Designing a nanobody against a co-chaperone DjlA N-terminal domain-containing protein

The target is a co-chaperone DjlA N-terminal domain-containing protein from Verrucomicrobiaceae, and the sequence used here may be only one of its domains. The binder is a nanobody (VHH) of 112 residues.

Target sequence: MTDHLASALLAAVSYIERRDVSEEIADEDVRVLEEIFHHLHLCSEAERECIRECARIVATQVTDARHRQSLSAVIENLDP

Starting nanobody: EVQLVESGGGLVQAGGSLRLSCVASGITIGDDPMAWYRQPPGNERDWVATIIDEKEYLADSVKGRFTVSRDNAKNTLYLQMNSLEPEDTATYYCWDKDNEIWGQGTLVTVSS

Modelled complex:
Amino acid sequence: MTDHLASALLAAVSYIERRDVSEEIADEDVRVLEEIFHHLHLCSEAERECIRECARIVATQVTDARHRQSLSAVIENLDP
Amino acid sequence: EVQLVESGGGLVQAGGSLRLSCVASGITIGDDPMAWYRQPPGNERDWVATIIDEKEYLADSVKGRFTVSRDNAKNTLYLQMNSLEPEDTATYYCWDKDNEIWGQGTLVTVSS
């Protein structure tokens, strides 16, 4: 079952993680990512598992190595 | 040496069926996330199907017509393609996520 909320979230997170930007913008990106993951850690384990499962699926649907690396990092950050 | 080798492609008329095989050597595919992609002539490689933990995920364009499965005893991934259309003409590749390897591809040509 594909969760469209999880997919939308992963697309946004991966976009931020993969972009090349100035050091100043990169610092802000880190803060945004930290806020996102803060909320994800407040979710239930079932909700985090849904996101991890979606990340595993999307990782088989993309060919860009940096994109796959960002999805793996999400999975690792959300491990129990 | 780690290899994925696709086979089973060929020429088939529209409405026909083919089963592609992807045999792995040098590794045991086990429960690795694996996928099928296809590259139509002159176009980019597109995702077709994925298998994770014995669950299949299919691109919208092939839902209801294709299925993906694997047989761990034969170390083989399969793609069953039914109700083939000319738009399915492409080179089909299998891919193993954990080892990050591609097969060499097998050509499927669907004539009208």

The site on the target comprises E53, R56, I57, A59, T60, Q61 and R68 in helices, with M1, T2, V62 and T63 in loops. Numbering is sequential along each chain and follows no antibody scheme. Residues belong to the binder unless marked as the target's.

All structures here are predictions, and every effect on binding is computed from them rather than measured.

In the starting model, framework Y37 hydrogen-bonds to the backbone of target T60 and V62 and lies against target Q61 and T63, while W47 also meets target Q61. CDR2 contributes T50, I52 and Y57, and CDR3 contributes W95 and K97. Each variant is built on the running best, initially this design, and compared with it.

(1) G30->S + K97->Y alters a CDR1 glycine with no lasting target contact and a CDR3 lysine that rests on target A59. Predicted affinity decreases sharply. The complex cannot be modelled with confidence, so no new contacts can be read. A rigid aromatic ring may fit poorly against this helix, although the two edits are not separated.

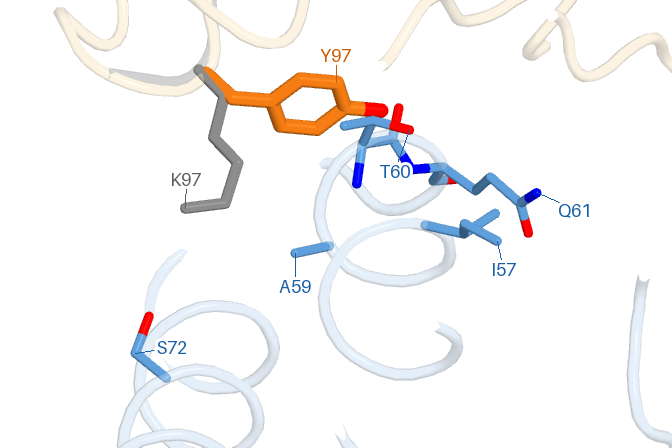
K97->Y overlaid on the earlier pose near target A59 and T60, with the old side chain in gray, the new one in orange and target residues in blue. The close-ups each come from a single predicted structure, whose polar contacts are dashed; some don't hold up in repeat predictions, and the text doesn't count them.

(2) In P33->S + A35->Q + Y57->W, the two CDR1 residues only graze target T60, whereas Y57 hydrogen-bonds to target E53 and lies against target I57. The combination is computed to be strongly unfavorable. No reliable pose emerges. Glutamine and tryptophan both add bulk, so crowding is a possible cause.

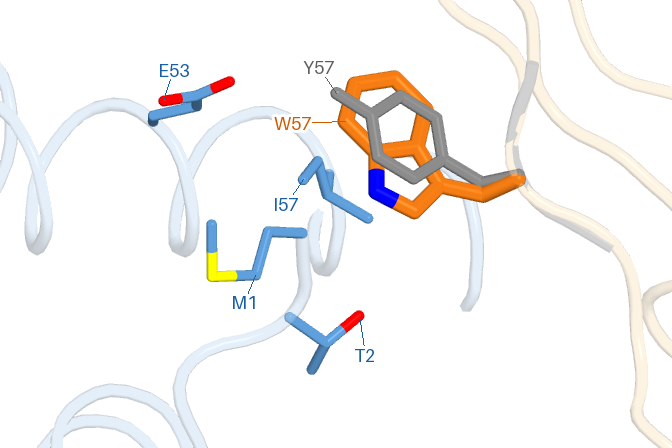
Y57->W overlaid on the earlier pose, beside target E53 and I57.

(3) I52->M + Y57->N + K97->R replaces the isoleucine lying across target R56 and I57, the tyrosine bonded to target E53, and the lysine on target A59. A large decrease in predicted affinity follows. The binder's placement becomes uncertain, and with three contact residues altered, none can be singled out.

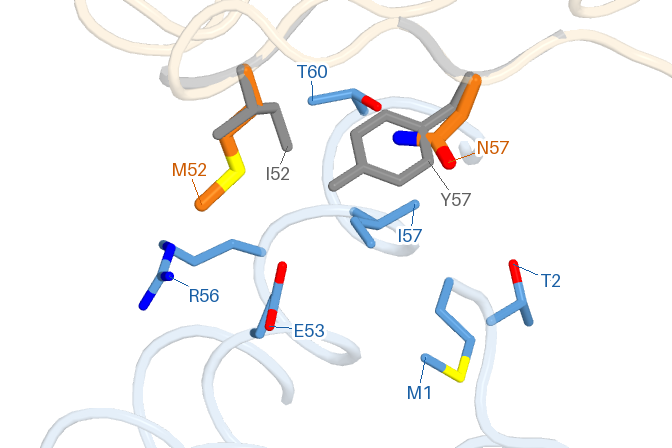
I52->M and Y57->N overlaid on the earlier pose, near target E53, R56 and I57.

(4) P33->T + Y57->M exchanges the proline at the edge of target T60 and the tyrosine that meets target E53 and I57. Here predicted affinity decreases steeply. There is no dependable model to explain why. Methionine cannot reproduce the tyrosine's hydrogen bond, but the edit in CDR1 could equally be responsible.

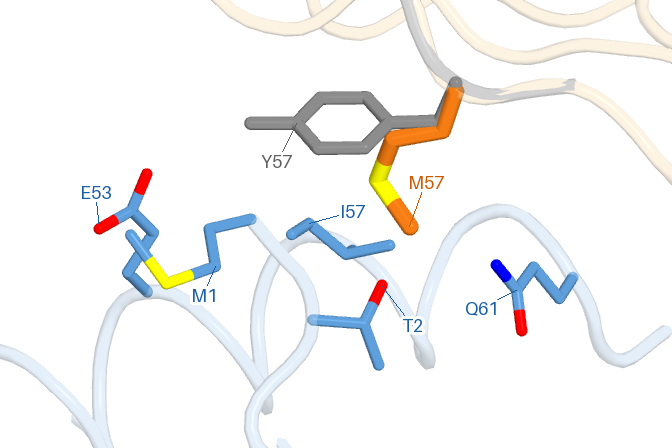
Y57->M overlaid on the earlier pose, with target E53, I57 and Q61.

(5) W95->Y + E100->F edits CDR3, where the tryptophan covers target T60 and R68 and the glutamate has no stable partner. The pair is computed to be highly unfavorable. No pose is well supported. The smaller ring at 95 may cover less surface, and phenylalanine at 100 removes a negative charge from a loop that faces a target arginine.

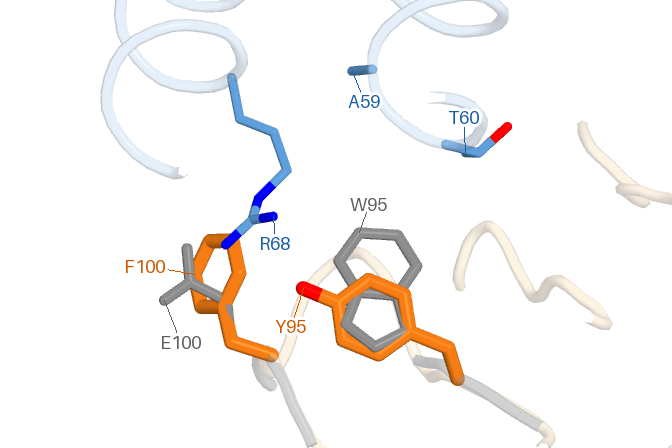
W95->Y and E100->F overlaid on the earlier pose, by target A59, T60 and R68.

(6) T50->A + Y57->L + K97->R acts on a threonine that both touches and hydrogen-bonds to target T60, as well as the residues lying on target I57 and A59. Predicted affinity decreases by a wide margin. The binder has no settled position. Alanine lacks the hydroxyl needed to bond to target T60, a plausible cost, though this variant does not isolate it.

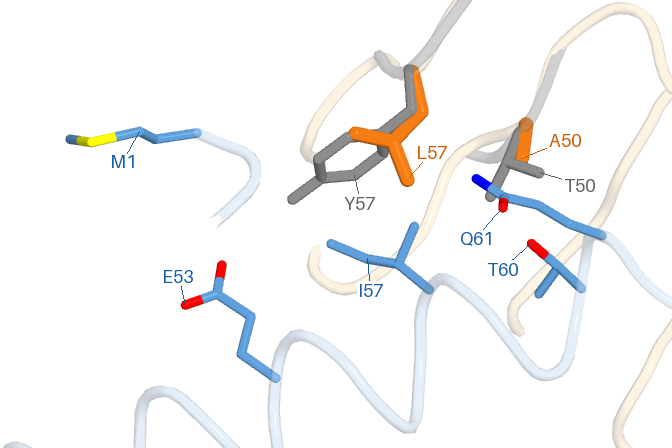
Y57->L and T50->A overlaid on the earlier pose, near target E53, I57 and T60.

(7) D53->Y + E100->K replaces two acids, in CDR2 and CDR3, neither of which holds a persistent target contact. The variant is computed to be unfavorable. Its pose is uncertain, but the binder becomes more positive, which may suit a site bearing target R56 and R68 poorly. The starting design remains the running best.

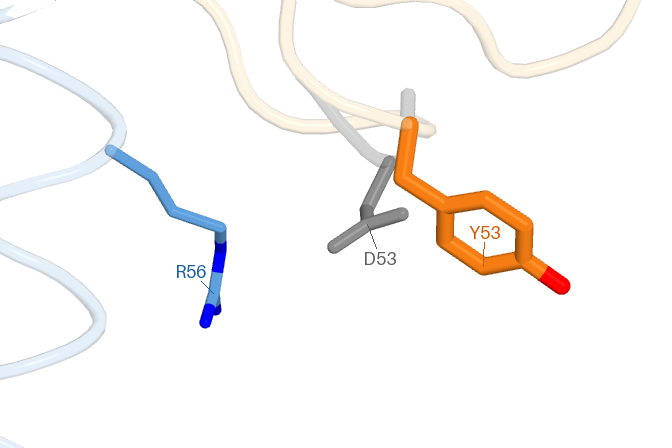
D53->Y overlaid on the earlier pose, next to target R56.

(8) P33->D + K97->A replaces the proline that brushes target T60 and the lysine resting on target A59. Predicted affinity increases, and both edits enter the running best. D33 forms a salt bridge with target R56, while A97 makes only a glancing contact with target T60. Two unedited acids also gain salt bridges, D53 with target R56 and E100 with target R68, although Y57 loses its hydrogen bond to target E53. Adding an acid and removing a base probably improves the match to the two arginines, but the share of each edit is unknown.

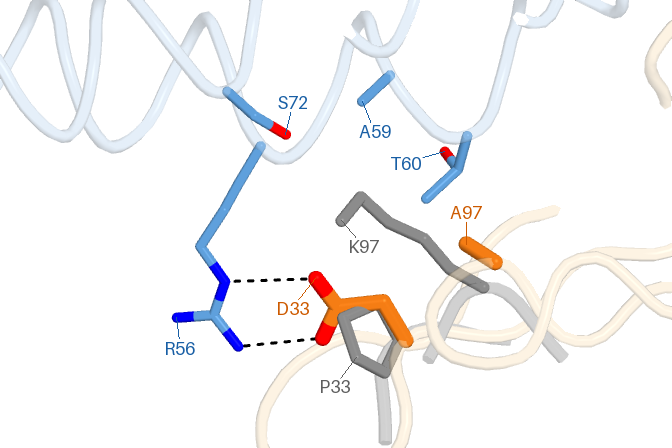
K97->A and P33->D, with target R56, A59 and T60.

(9) I52->V + D98->T shortens the side chain lying on target R56 and I57 and replaces a CDR3 acid that has no regular partner. This pair is computed to be favorable and is carried forward. V52 keeps the contact with target I57, T98 remains unengaged, and A97 now sits against target T60. The shorter valine may let the surfaces settle together, although T98 could contribute indirectly. The gain comes even though binder D53 now lies near the like-charged target E53.

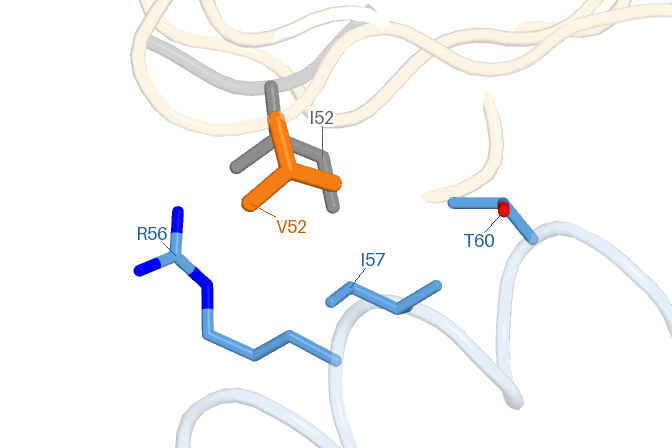
I52->V beside target R56, I57 and T60.

(10) T50->V + V52->G alters the threonine bonded to target T60 and the valine touching target I57. The result is a large decrease in predicted affinity. No trustworthy pose is obtained. Valine resembles threonine in shape but cannot supply its hydrogen bond, and glycine has no side chain to offer target I57, so either loss could matter.

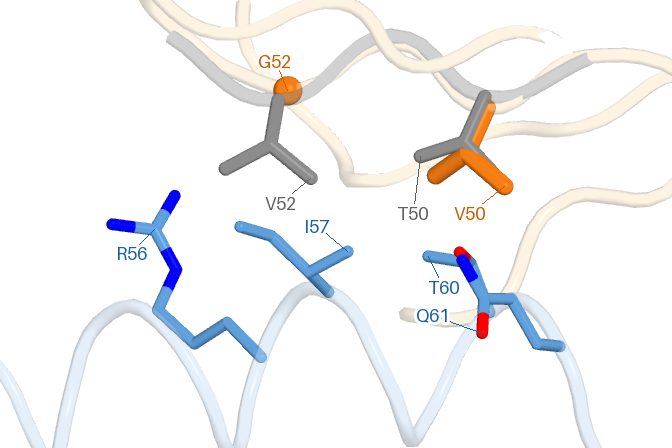
T50->V and V52->G overlaid on the earlier pose, near target I57 and T60.

(11) E54->D + E56->T changes two CDR2 glutamates that make no sustained contact with the target. Predicted affinity is essentially unchanged, and the edits are not kept. Neither new residue engages the target, which probably explains why they are tolerated.

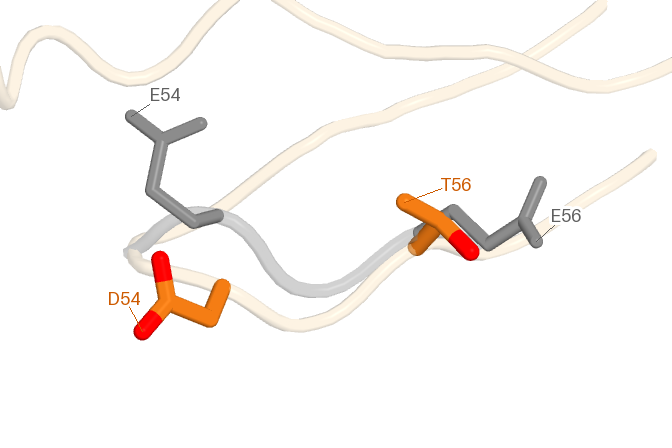
E54->D and E56->T, with no target residue near enough to be drawn.

(12) D33->E + E100->K lengthens the acid paired with target R56 and reverses the charge of the one paired with target R68. Together they are computed to be very unfavorable. The model gives no secure placement. A lysine facing target R68 would turn attraction into repulsion, so this variant cannot show whether glutamate alone is acceptable at 33.

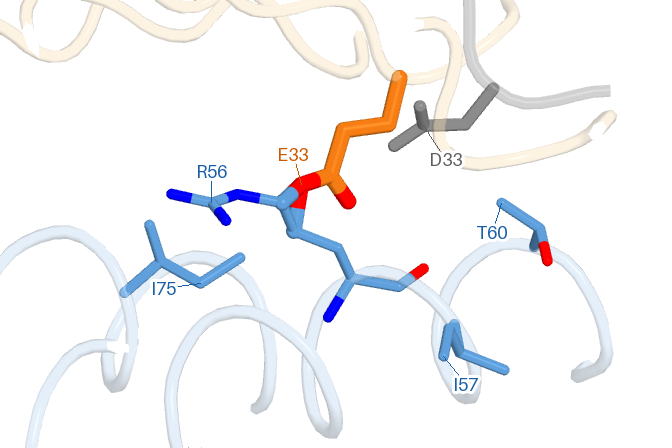
D33->E, with target R56, I57 and T60.

(13) G30->S + D31->N + E54->D edits two CDR1 residues and one in CDR2, all without lasting target contacts. The combination is computed to be about neutral, and the running best stands. The replacements also stay clear of the target. That S30 is tolerated here suggests that K97->Y was the costlier edit in variant 1.

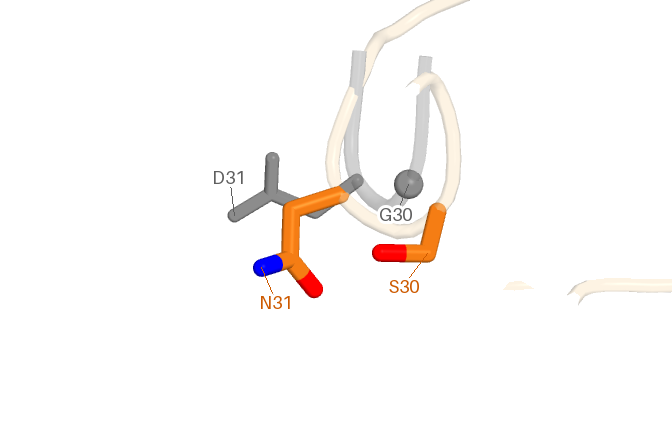
D31->N and G30->S, with no target residue within drawing distance.

(14) D53->E + E100->D changes the lengths of the acids that bridge to target R56 and R68, the first of which also lies near target E53. Predicted affinity stays about level, so neither edit is adopted. Both salt bridges survive, W95 gains contact with target T60, and the A97 backbone hydrogen-bonds to target R68. Charge appears to matter more than exact reach at these two positions.

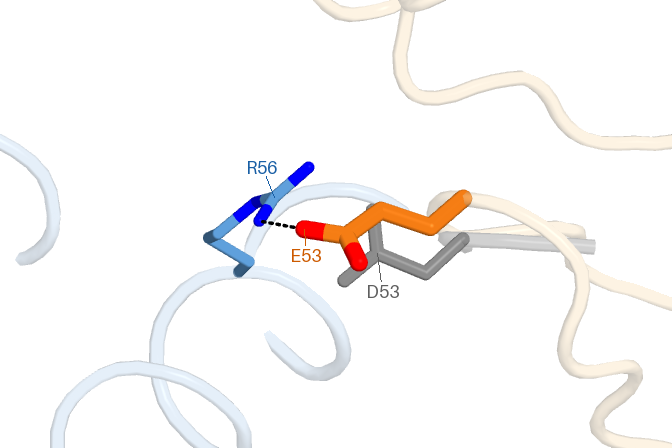
D53->E next to target R56.

(15) D33->G + T50->S + A97->M replaces the aspartate paired with target R56, the threonine bonded to target T60, and the alanine that also touches target T60. Predicted affinity decreases. S50 preserves the hydrogen bond, M97 reaches target R56 and W95 gains contact with target T60, but G33 only skims that threonine. The salt bridges from both 33 and 100 are gone, and their loss probably outweighs the added packing.

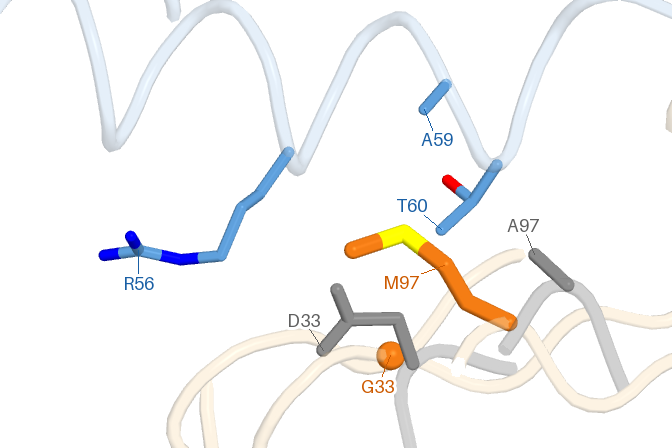
A97->M and D33->G, with target R56, A59 and T60.

(16) D33->S + E100->L puts uncharged residues in place of the acids that lie against and bridge to target R56 and R68. The edits are computed to be severely unfavorable. No convincing complex is predicted. Neither replacement can form a salt bridge, which supports the inference that pairing with the arginines helps hold the binder in place.

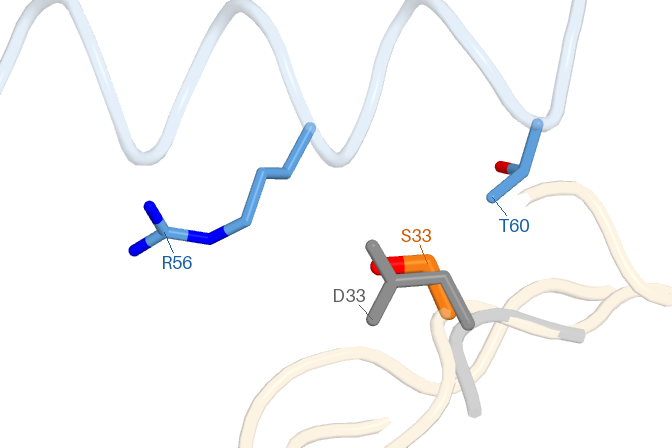
D33->S near target R56 and T60.

(17) T50->I + Y57->T exchanges the hydrogen-bond partner of target T60 and the ring lying on target I57. Predicted affinity decreases greatly. I50 touches target T60 and Q61 but makes no hydrogen bond, T57 scarcely reaches target I57 and Q61, and Y37 no longer rests on target Q61. Isoleucine may intrude on the framework contact, while threonine seems too short to cover target I57.

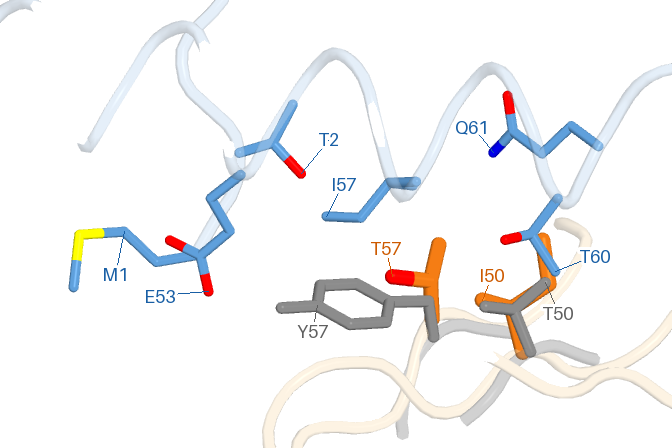
T50->I and Y57->T, with target I57, T60 and Q61.

(18) D33->P + V52->I restores two starting residues, replacing the acid on target R56 and the valine on target I57. This reversion is computed to be strongly unfavorable. I52 still meets target I57, but P33 only brushes target T60. Target R56 loses its salt bridges with both 33 and 53, and A97 loses its packing on target T60. Binder D53 no longer sits near target E53, yet that relief apparently cannot offset leaving the arginine without these partners.

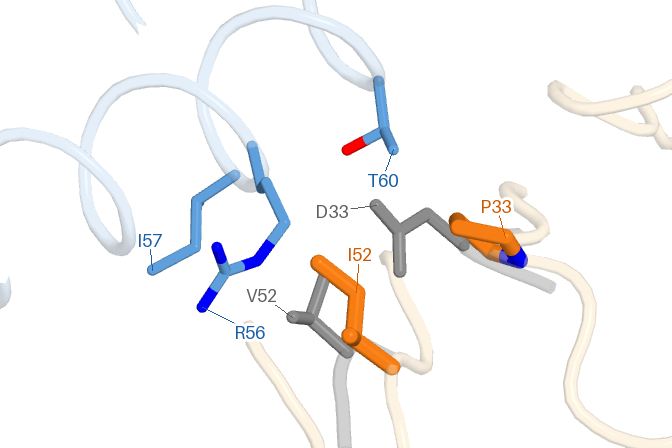
V52->I and D33->P, with target R56, I57 and T60.

(19) G30->S + E56->T + Y57->L alters two residues without steady contacts and the tyrosine that lies on target I57. Predicted affinity increases, and the variant becomes the running best. L57 maintains the contact with target I57, S30 and T56 remain unengaged, and the A97 backbone gains a hydrogen bond to target R68. Since S30 and T56 each appeared in a neutral variant, leucine is the likeliest contributor, though it is not isolated. An aliphatic side chain may suit target I57 once the tyrosine's hydrogen bond has gone. The decrease in variant 6, which also carried L57, may therefore reflect its other edits or the earlier background.

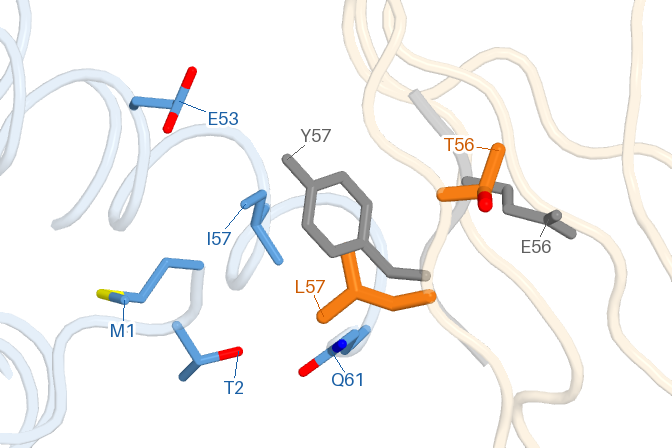
Y57->L and E56->T, with target E53, I57 and Q61.

The best design overall is variant 19, which differs from the start by G30->S + P33->D + I52->V + E56->T + Y57->L + K97->A + D98->T. Its predicted affinity is far higher than that of the starting design, and its interface is modelled with moderate confidence.

Final nanobody: EVQLVESGGGLVQAGGSLRLSCVASGITISDDDMAWYRQPPGNERDWVATIVDEKTLLADSVKGRFTVSRDNAKNTLYLQMNSLEPEDTATYYCWDATNEIWGQGTLVTVSS

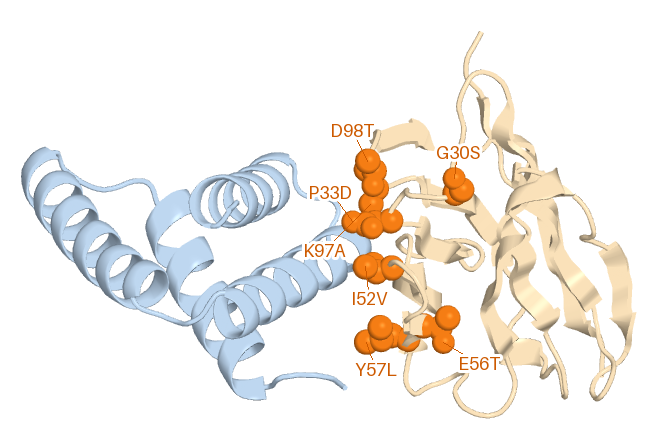
The whole final complex, with the target in pale blue, the binder in pale orange and the side chains that differ from the start as orange spheres.

Against this target, the predictions favor acids facing the two arginines: aspartate at 33 and an acid at 53 for target R56, and an acid at 100 for target R68. Aspartate and glutamate appear interchangeable at 53 and 100. In the final model, K55 adds a salt bridge with target E53.

Between these charges, the models favor a close fit to the helix. Position 50 appears to need a small hydroxyl-bearing residue for target T60, with threonine the best supported. Valine at 52 meets target R56 and I57, leucine at 57 covers target I57, and alanine at 97 sits against target T60 while its backbone bonds to target R68. W95 also lies against target R68. The framework completes the interface, with Y37 bonding to the backbone of target T60, Q61 and V62, W47 on target Q61, and W102 on target T63; these three positions were never varied.

The predictions disfavor removing or reversing the acids at 33, 53 and 100, losing the hydroxyl at 50, cutting 52 or 57 down to very short side chains, and placing large or basic residues at 97. Conservative edits at 30, 31, 54 and 56 appear to matter little. Because every variant combines edits, each of these preferences remains an inference.